Changes to a minibinder against a DUF4202 domain-containing protein

The binder covered a mostly helical surface of a DUF4202 domain-containing protein from Pseudomonadota. Methionines, tyrosines and other nonpolar side chains lay among several arginines there, and the site extended to the target's C-terminal tail. The starting design, a 92-residue minibinder, met this surface with its second, third and fourth helices.

Target sequence: MNRQCFDKAKALIDAANCEDPNREISEGKDWPKELLYSRRMSEMLERYAPDADDVMKLAVSAQHIQRWKSPRSDYPMDRKGYHQWRAELNKFHADTVADLLAKAGYENTFIARIMLIPV

Starting design: GLSEKKREEKKEKVYEVVKEFFKKIGIDEITLDEVFEIEDFIESFASAESEESIVFLMLGFLRDFIEYSKSPENQFEKGLDAGKKFVEIVNS

A model of the two together, with the target as the first chain:
């Protein structure tokens, strides 16, 4: 696993989530909401599976990538609208994460492994 | 793969763990969207075949409902406890 690519990918994911206009206070500090979610997800992964590989670490860090860009309110507030929203989220997530991992220097074979994890 | 009968048995077991988890974190009212999220989780988790998918789905579900509970600090450990029970179901 390329350590340089991993560090760059984490930085790109964090930078993308830093753009979140929604804020949350945690431990007396003001956080971009999706950056905080990503940090908490990574913490849970570390405690649950400390030996997780980089594919899993990046997938979990990016699970909520830029979620505010696909607002639930753009869809009808019923079951069909919920599933339409989830489908568009999955498409956006896949495109966004693949782009960031490519920019971090990962090869297509690594990126494909992450894209096989259902969102 | 899973047979339809085995998948339905797993879904029932997963649902029982979800109920226990909600009781422990103090969720007693849920929104319509949260109902849909629970349904999707149960269906997807019972059908998941890779360890990565199992962990990914489980952690996302646990994190979301800890956030919804509005009492986050002690809820983290309760989430990990529930996660262990979810994994036991798929390994059974």
């Amino acid at each position: 696993m390329n350590r340089q690519c991993f560090d760059k990918a984490k930085a790109l994911i964090d930078a993308a989530n830093c753009e979140d206009p929604n804020r949350e206070i945690s431990e007396g500090k003001d956080w971009p909401k999706e950056l905080l979610y990503s940090r908490r997800m990574s913490e849970m992964l570390e405690r649950y599976a400390p030996d997780a590989d980089d594919v899993m670490k990046l997938a979990v860090s990016a699970q909520h990538i830029q979620r505010w860009k696909s607002p639930r309110s753009d869809y009808p507030m019923d079951r069909k609208g919920y599933h339409q929203w989830r489908a568009e989220l999955n498409k956006f997530h896949a495109d966004t994460v693949a782009d960031l991992l490519a920019k971090a220097g990962y090869e297509n074979t690594f990126i494909a492994r992450i894209m096989l994890i259902p969102v | 793969g899973l047979s339809e009968k085995k998948r339905e048995e797993k879904k029932e077991k997963v649902y029982e763990v979800v109920k226990e988890f909600f009781k422990k974190i103090g969720i007693d009212e849920i929104t319509l969207d949260e109902v849909f999220e629970i349904e999707d989780f149960i269906e997807s988790f019972a059908s998941a075949e890779s360890e990565e998918s199992i962990v990914f789905l489980m952690l996302g579900f646990l994190r979301d409902f800890i956030e919804y509970s509005k009492s986050p600090e002690n809820q983290f450990e309760k989430g990990l406890d529930a996660g262990k029970k979810f994994v036991e179901i798929v390994n059974s």

All structures and all shifts in binding were computational predictions, and none was checked by measurement. Each candidate made one change to the binder and was compared with the running best.

Candidate 1. S44A removed the hydroxyl from binder Ser44, a helix 2 residue with no consistent target contact. Predicted affinity was essentially unchanged, and the starting design remained the running best. Alanine did not engage the target either, so the position probably contributed little to the interface.

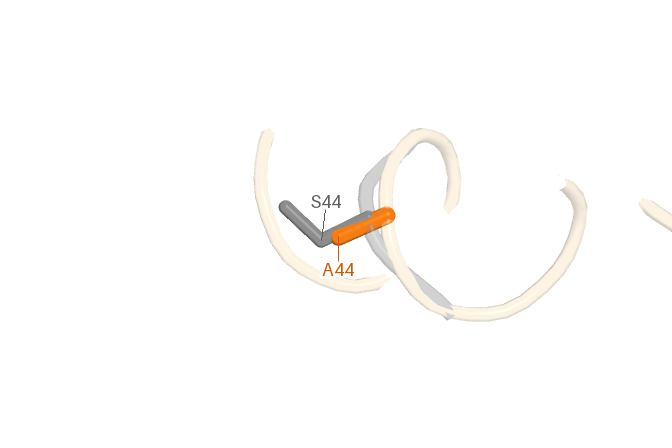
S44A, with no target residue near enough to draw; close-ups show the old side chain in gray, the new one in orange and target residues in blue. Here and below, any dashes link polar atoms that lie close in one sampled model; the text goes by what most predictions agree on, which may be fewer bonds.

Candidate 2. L62I altered binder Leu62, which rested against target Met44 from helix 3. The modelled interaction got stronger, and this became the running best. Isoleucine kept the same partner, so the contacts alone did not explain the gain. It has leucine's size and nonpolar character but branches nearer the backbone, a shape that may have fitted the methionine better.

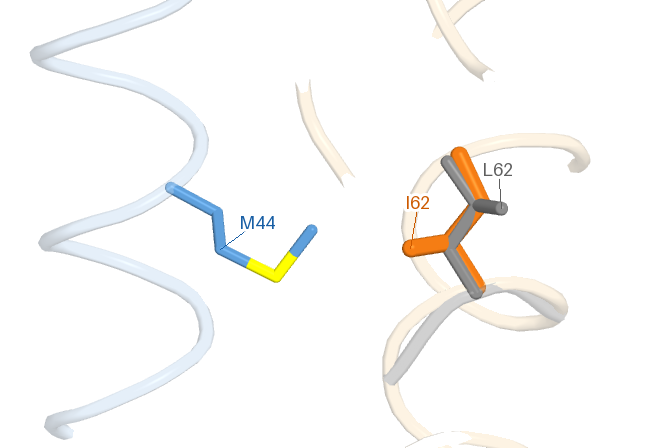
L62I beside target Met44.

Candidate 3. G60F put an aromatic ring on helix 3 where binder Gly60 had only grazed target Tyr37, Met41 and Gln63. Predicted affinity decreased sharply, and the change was dropped. The phenylalanine lay against target Gln63, while binder Phe56 lost touch with target Val119. Glycine probably let the helix approach closely at a spot with too little room for a ring.

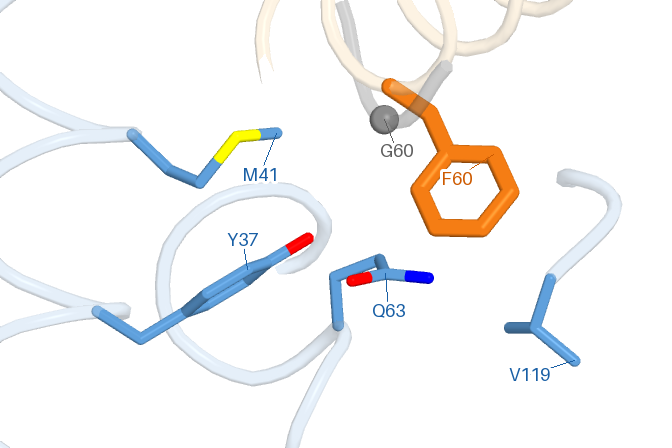
G60F with target Tyr37, Met41, Gln63 and Val119.

Candidate 4. D33Y replaced binder Asp33 in helix 2, which lay against target Arg72 and Tyr82 and formed a salt bridge with the arginine. The modelled interaction got much weaker, so the running best stood. The variant could not be placed reliably on the target. Losing the charge pair was a plausible cause, as was the added bulk.

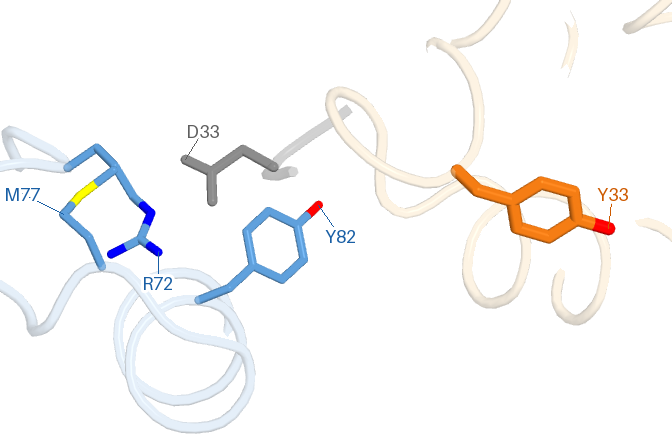
D33Y laid onto the earlier design's pose, with target Arg72, Met77 and Tyr82.

Candidate 5. D40S took the charge off binder Asp40 in helix 2, which in the running best only brushed target Tyr82 and His83. Predicted affinity held about level, and the change was not kept. Serine brushed the same pair, suggesting that the carboxylate added little.

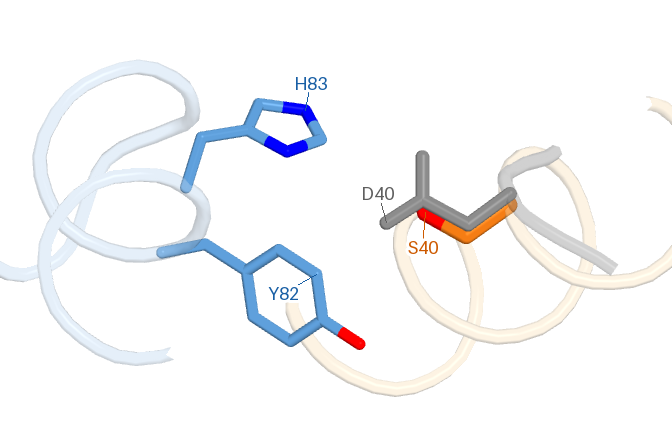
D40S near target Tyr82 and His83.

Candidate 6. E52I exchanged an acid for a nonpolar residue in helix 3. Binder Glu52 had touched target Met56 and formed a salt bridge with target Arg113, though it also sat near the like charge of target Asp53. A large decrease in predicted affinity ruled the change out. Isoleucine contacted target Met56 and Ile117, but the bridge was gone, and binder Phe76 and Val87 parted from target Glu43 and Tyr48, respectively. The charge pair was apparently worth more than the new nonpolar contact.

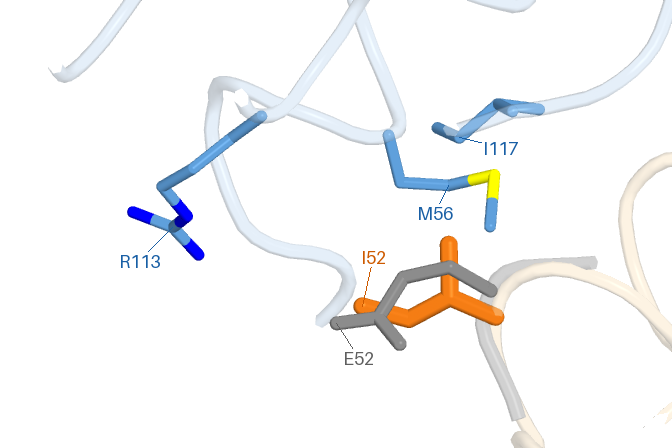
E52I with target Met56, Arg113 and Ile117.

Candidate 7. K84E reversed the charge of binder Lys84, a helix 4 residue at the fringe of target Tyr48. The modelled interaction was about as strong as before, and the running best stayed. Glutamate made the same faint contact, so the sign of the charge seemed unimportant here.

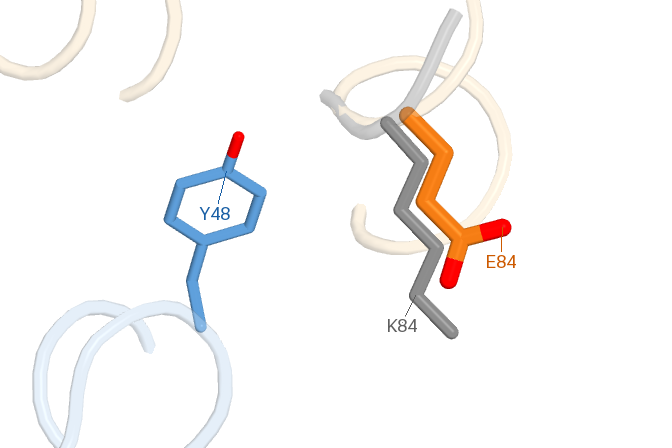
K84E near target Tyr48.

Candidate 8. L80K introduced a positive charge in helix 4, where binder Leu80 had nestled against target Arg47 and Tyr48. Predicted affinity fell steeply, and leucine was retained. Lysine still touched Tyr48 and gained a hydrogen bond to it involving the backbone, but it left Arg47. Elsewhere, binder Leu59 reached target Tyr48, while binder Val87 lost that residue and binder Glu67 lost target Tyr37. A flexible, charged chain beside an arginine was probably a poor substitute for leucine's nonpolar fit.

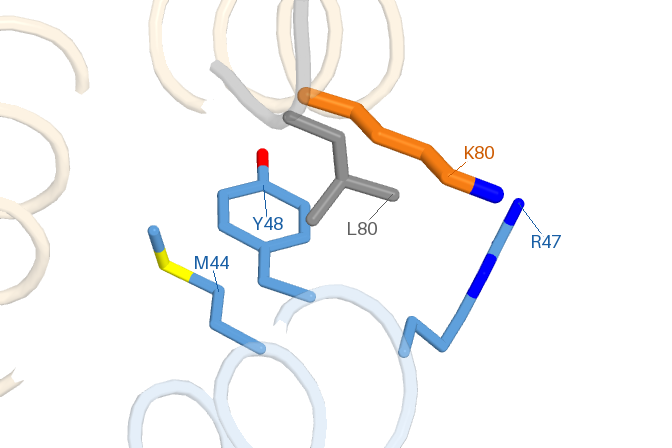
L80K with target Met44, Arg47 and Tyr48.

Candidate 9. E73R reversed the charge of binder Glu73, a loop residue that skimmed target Ser26 and Arg40. The modelled interaction weakened, and the change was set aside. Arginine found no lasting partner, and binder Asp33, Glu67 and Val87 came away from target Tyr82, Tyr37 and Tyr48, respectively. Repulsion from target Arg40 may have contributed, although it would not readily explain such scattered losses.

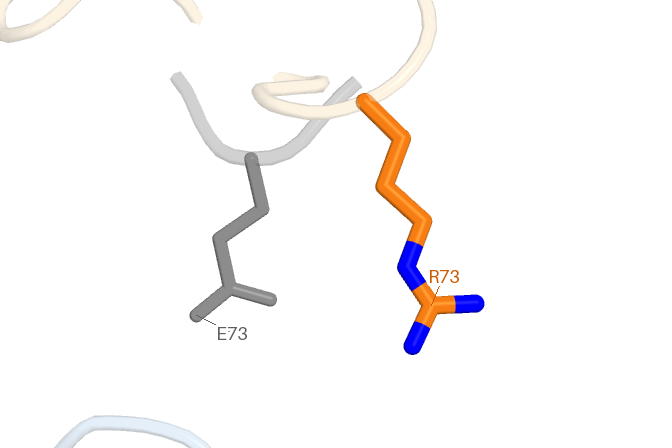
E73R with the old binder laid onto the new pose and no target residue near enough to draw.

Candidate 10. D64E added one methylene to binder Asp64, which hydrogen-bonded to target Tyr37 from helix 3. Predicted affinity decreased, so aspartate stayed. Glutamate lost the bond and only grazed target Tyr37 and His64. With the charge the same, the likely fault was length, which would have put the carboxylate out of position for the tyrosine.

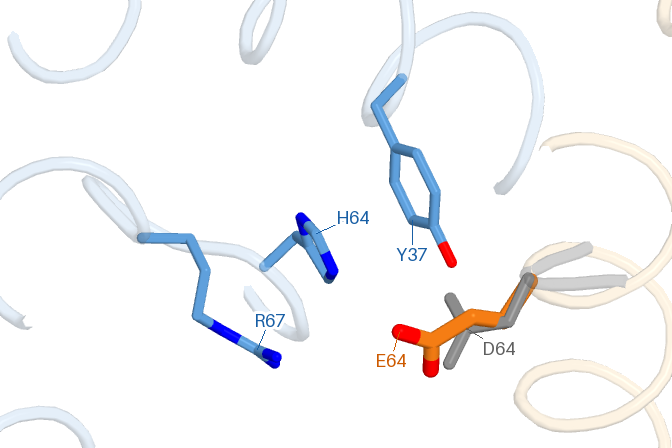
D64E with target Tyr37, His64 and Arg67.

Candidate 11. L80F enlarged binder Leu80, the helix 4 contact with target Arg47 and Tyr48. The modelled interaction got weaker, and the change was not adopted. Phenylalanine kept both partners and added a hydrogen bond to Tyr48 involving the backbone. Helix 3 contacts also shifted: binder Leu59 gained target Tyr48 and Val60, and binder Arg63 paired with target Glu34, but binder Phe56 lost target Met56 and Val60. The ring may have been bulky enough to disturb how the neighbouring helix sat.

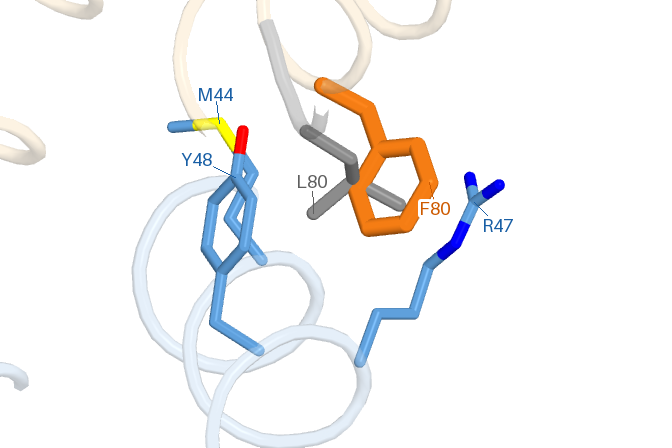
L80F with target Met44, Arg47 and Tyr48.

Candidate 12. E37D shortened binder Glu37, a helix 2 residue in marginal contact with target Tyr82. Predicted affinity dropped greatly, leaving the running best in place. No dependable bound arrangement emerged, and the faint original contact did not explain so large an effect. Aspartate favors helices less than glutamate does, which may have played a part.

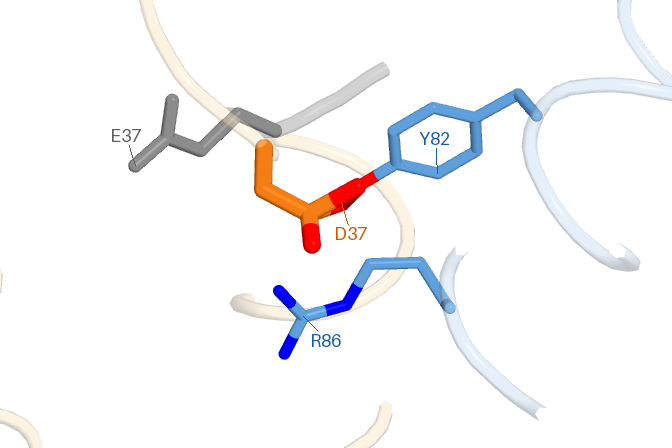
E37D with target Tyr82 and Arg86.

Candidate 13. L80T put a small polar residue in place of binder Leu80, against target Arg47 and Tyr48. The modelled interaction became far weaker, and the change was discarded. Threonine held neither partner. The salt bridges from binder Glu67 to target Arg40 and from binder Glu77 to target Arg47 also vanished, as did binder Phe76's contact with target Glu43. Together with the lysine and phenylalanine results, this suggested that seating helix 4 depended on both leucine's size and its nonpolar character.

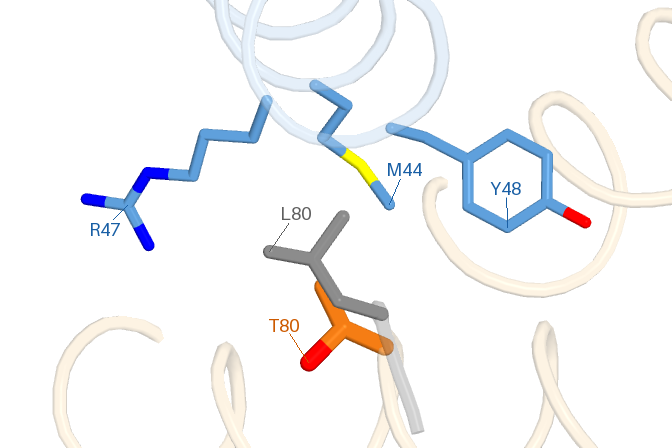
L80T with target Met44, Arg47 and Tyr48.

Candidate 14. R63E reversed the charge of binder Arg63 in helix 3, which stretched across target Tyr37, Arg40, Met41 and Met44 despite sharing Arg40's charge. Predicted affinity decreased heavily, and arginine was kept. The variant's position on the target was too uncertain to read contacts from. Arginine's long chain and flat tip probably supplied packing that outweighed the repulsion and that the shorter glutamate could not match.

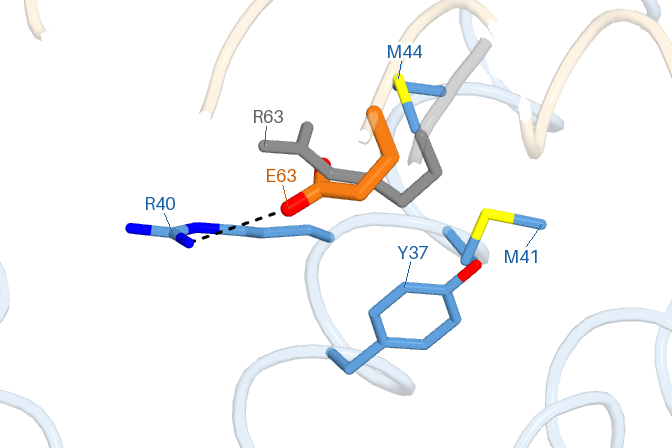
R63E with target Tyr37, Arg40, Met41 and Met44.

Candidate 15. S53M lengthened binder Ser53, which sat against target Pro118 from helix 3. The result was a weaker modelled interaction, and serine remained. Methionine touched the same proline and gained no partner, while binder Glu67 and Val87 lost target Tyr37 and Tyr48, respectively. The extra bulk by the target's tail may have nudged the binder out of place.

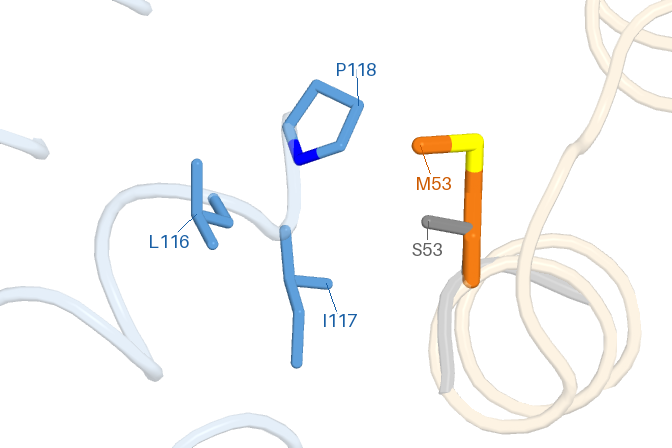
S53M with target Leu116, Ile117 and Pro118.

Candidate 16. F56Y added a hydroxyl to binder Phe56 in helix 3. This residue had been surrounded by target Met56, Ala59, Val60, Gln63, Ile117, Pro118 and Val119, with a hydrogen bond to Gln63 involving the backbone. Predicted affinity increased, and the candidate became the running best. Tyrosine kept that bond and the contacts with Ala59, Gln63, Ile117 and Pro118, but gave up the other three. Binder Ser53 traded its contact with Pro118 for a hydrogen bond to the backbone of target Ile117. The gain may have come from this resettling against the tail, since no bond from the new hydroxyl was evident.

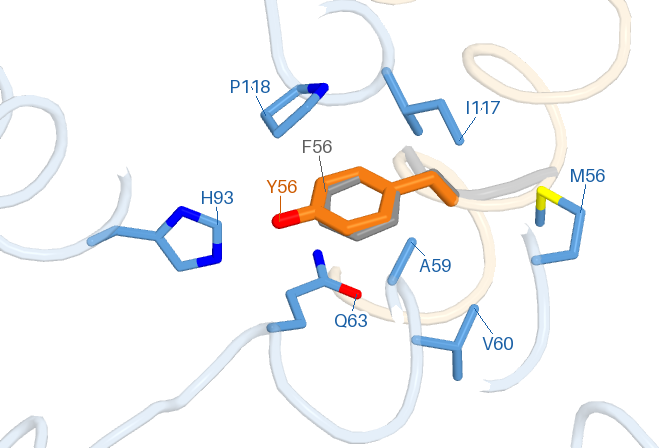
F56Y with target Met56, Ala59, Val60, Gln63, His93, Ile117 and Pro118.

Candidate 17. L80F was tried again, now alongside Tyr56, replacing the binder leucine that lay against target Arg47 and Tyr48. The modelled interaction got weaker, and Leu80 stayed. The ring again kept both partners and added the hydrogen bond to Tyr48. Binder Leu59 gained target Val60, binder Arg63 left target Arg40 for Glu34 and His64, and binder Val55 lost target Tyr48. The repeat supported the idea that extra bulk here unsettled helix 3.

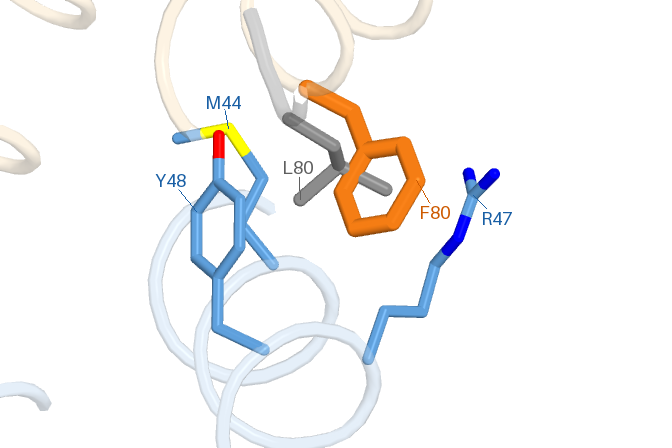
L80F in the Tyr56 design, with target Met44, Arg47 and Tyr48.

Candidate 18. E73D shortened binder Glu73, the loop residue, which by now had no persistent target contact. Predicted affinity stayed about the same, and the change was not carried forward. Aspartate did form a salt bridge with target Arg40. That arginine was already paired with binder Glu67, so a second acid may have had little to add.

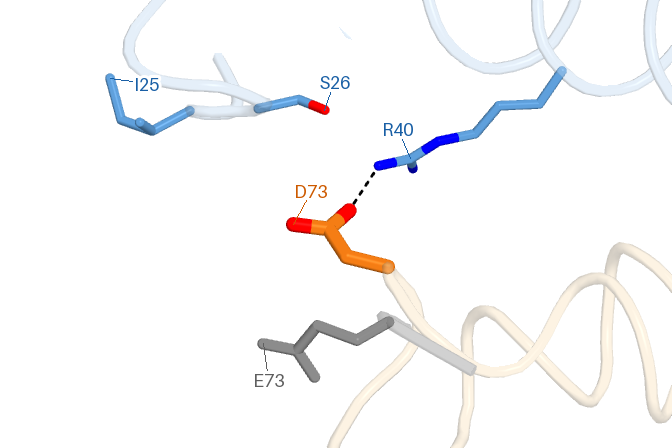
E73D with the old binder laid onto the new pose, showing target Ile25, Ser26 and Arg40.

The best design overall was candidate 16, which carried L62I and F56Y. Its predicted affinity was higher than that of the starting design, and its interface was modelled with confidence.

Final design: GLSEKKREEKKEKVYEVVKEFFKKIGIDEITLDEVFEIEDFIESFASAESEESIVYLMLGFIRDFIEYSKSPENQFEKGLDAGKKFVEIVNS

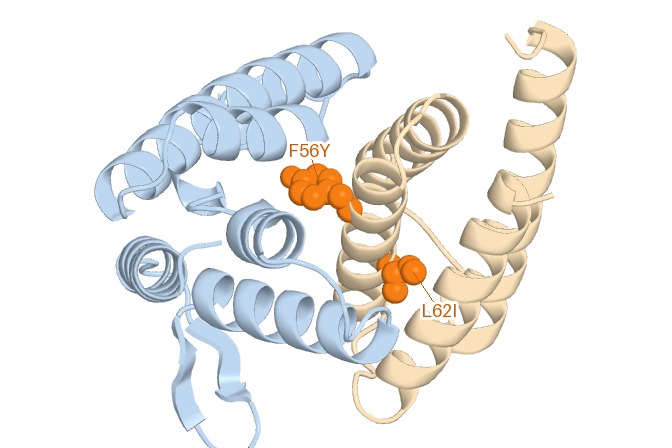
The final complex, with the target in pale blue, the binder in pale orange and the side chains that differ from the start as orange spheres.

The predictions favored a closely fitted helix 3 at the centre of the interface. On the binder, that meant tyrosine at 56 by target Gln63 and the tail, isoleucine at 62 on target Met44, and a long arginine at 63 across target Tyr37, Arg40, Met41 and Met44. Serine at 53 and glycine at 60 did better than the bulkier residues tried. In helix 4, a medium-sized nonpolar leucine at 80 suited target Arg47 and Tyr48 better than a larger, smaller or charged side chain.

Around this core, the predictions favored acids on the binder: Asp33 for target Arg72, Glu52 for target Arg113, and the short Asp64 for target Tyr37. Binder Glu39, Glu67 and Glu77 paired with target Arg79, Arg40 and Arg47, respectively, but were never varied, nor were the nonpolar contacts at binder Phe36, Val55, Met58, Leu59 and Phe76. Binder positions 40, 44 and 84 each tolerated the one change tried. The changes to avoid, by these predictions, were adding bulk at tight spots, trading the salt bridges at 33 or 52 for uncharged side chains, reversing the charge at 63 or 73, and shortening Glu37.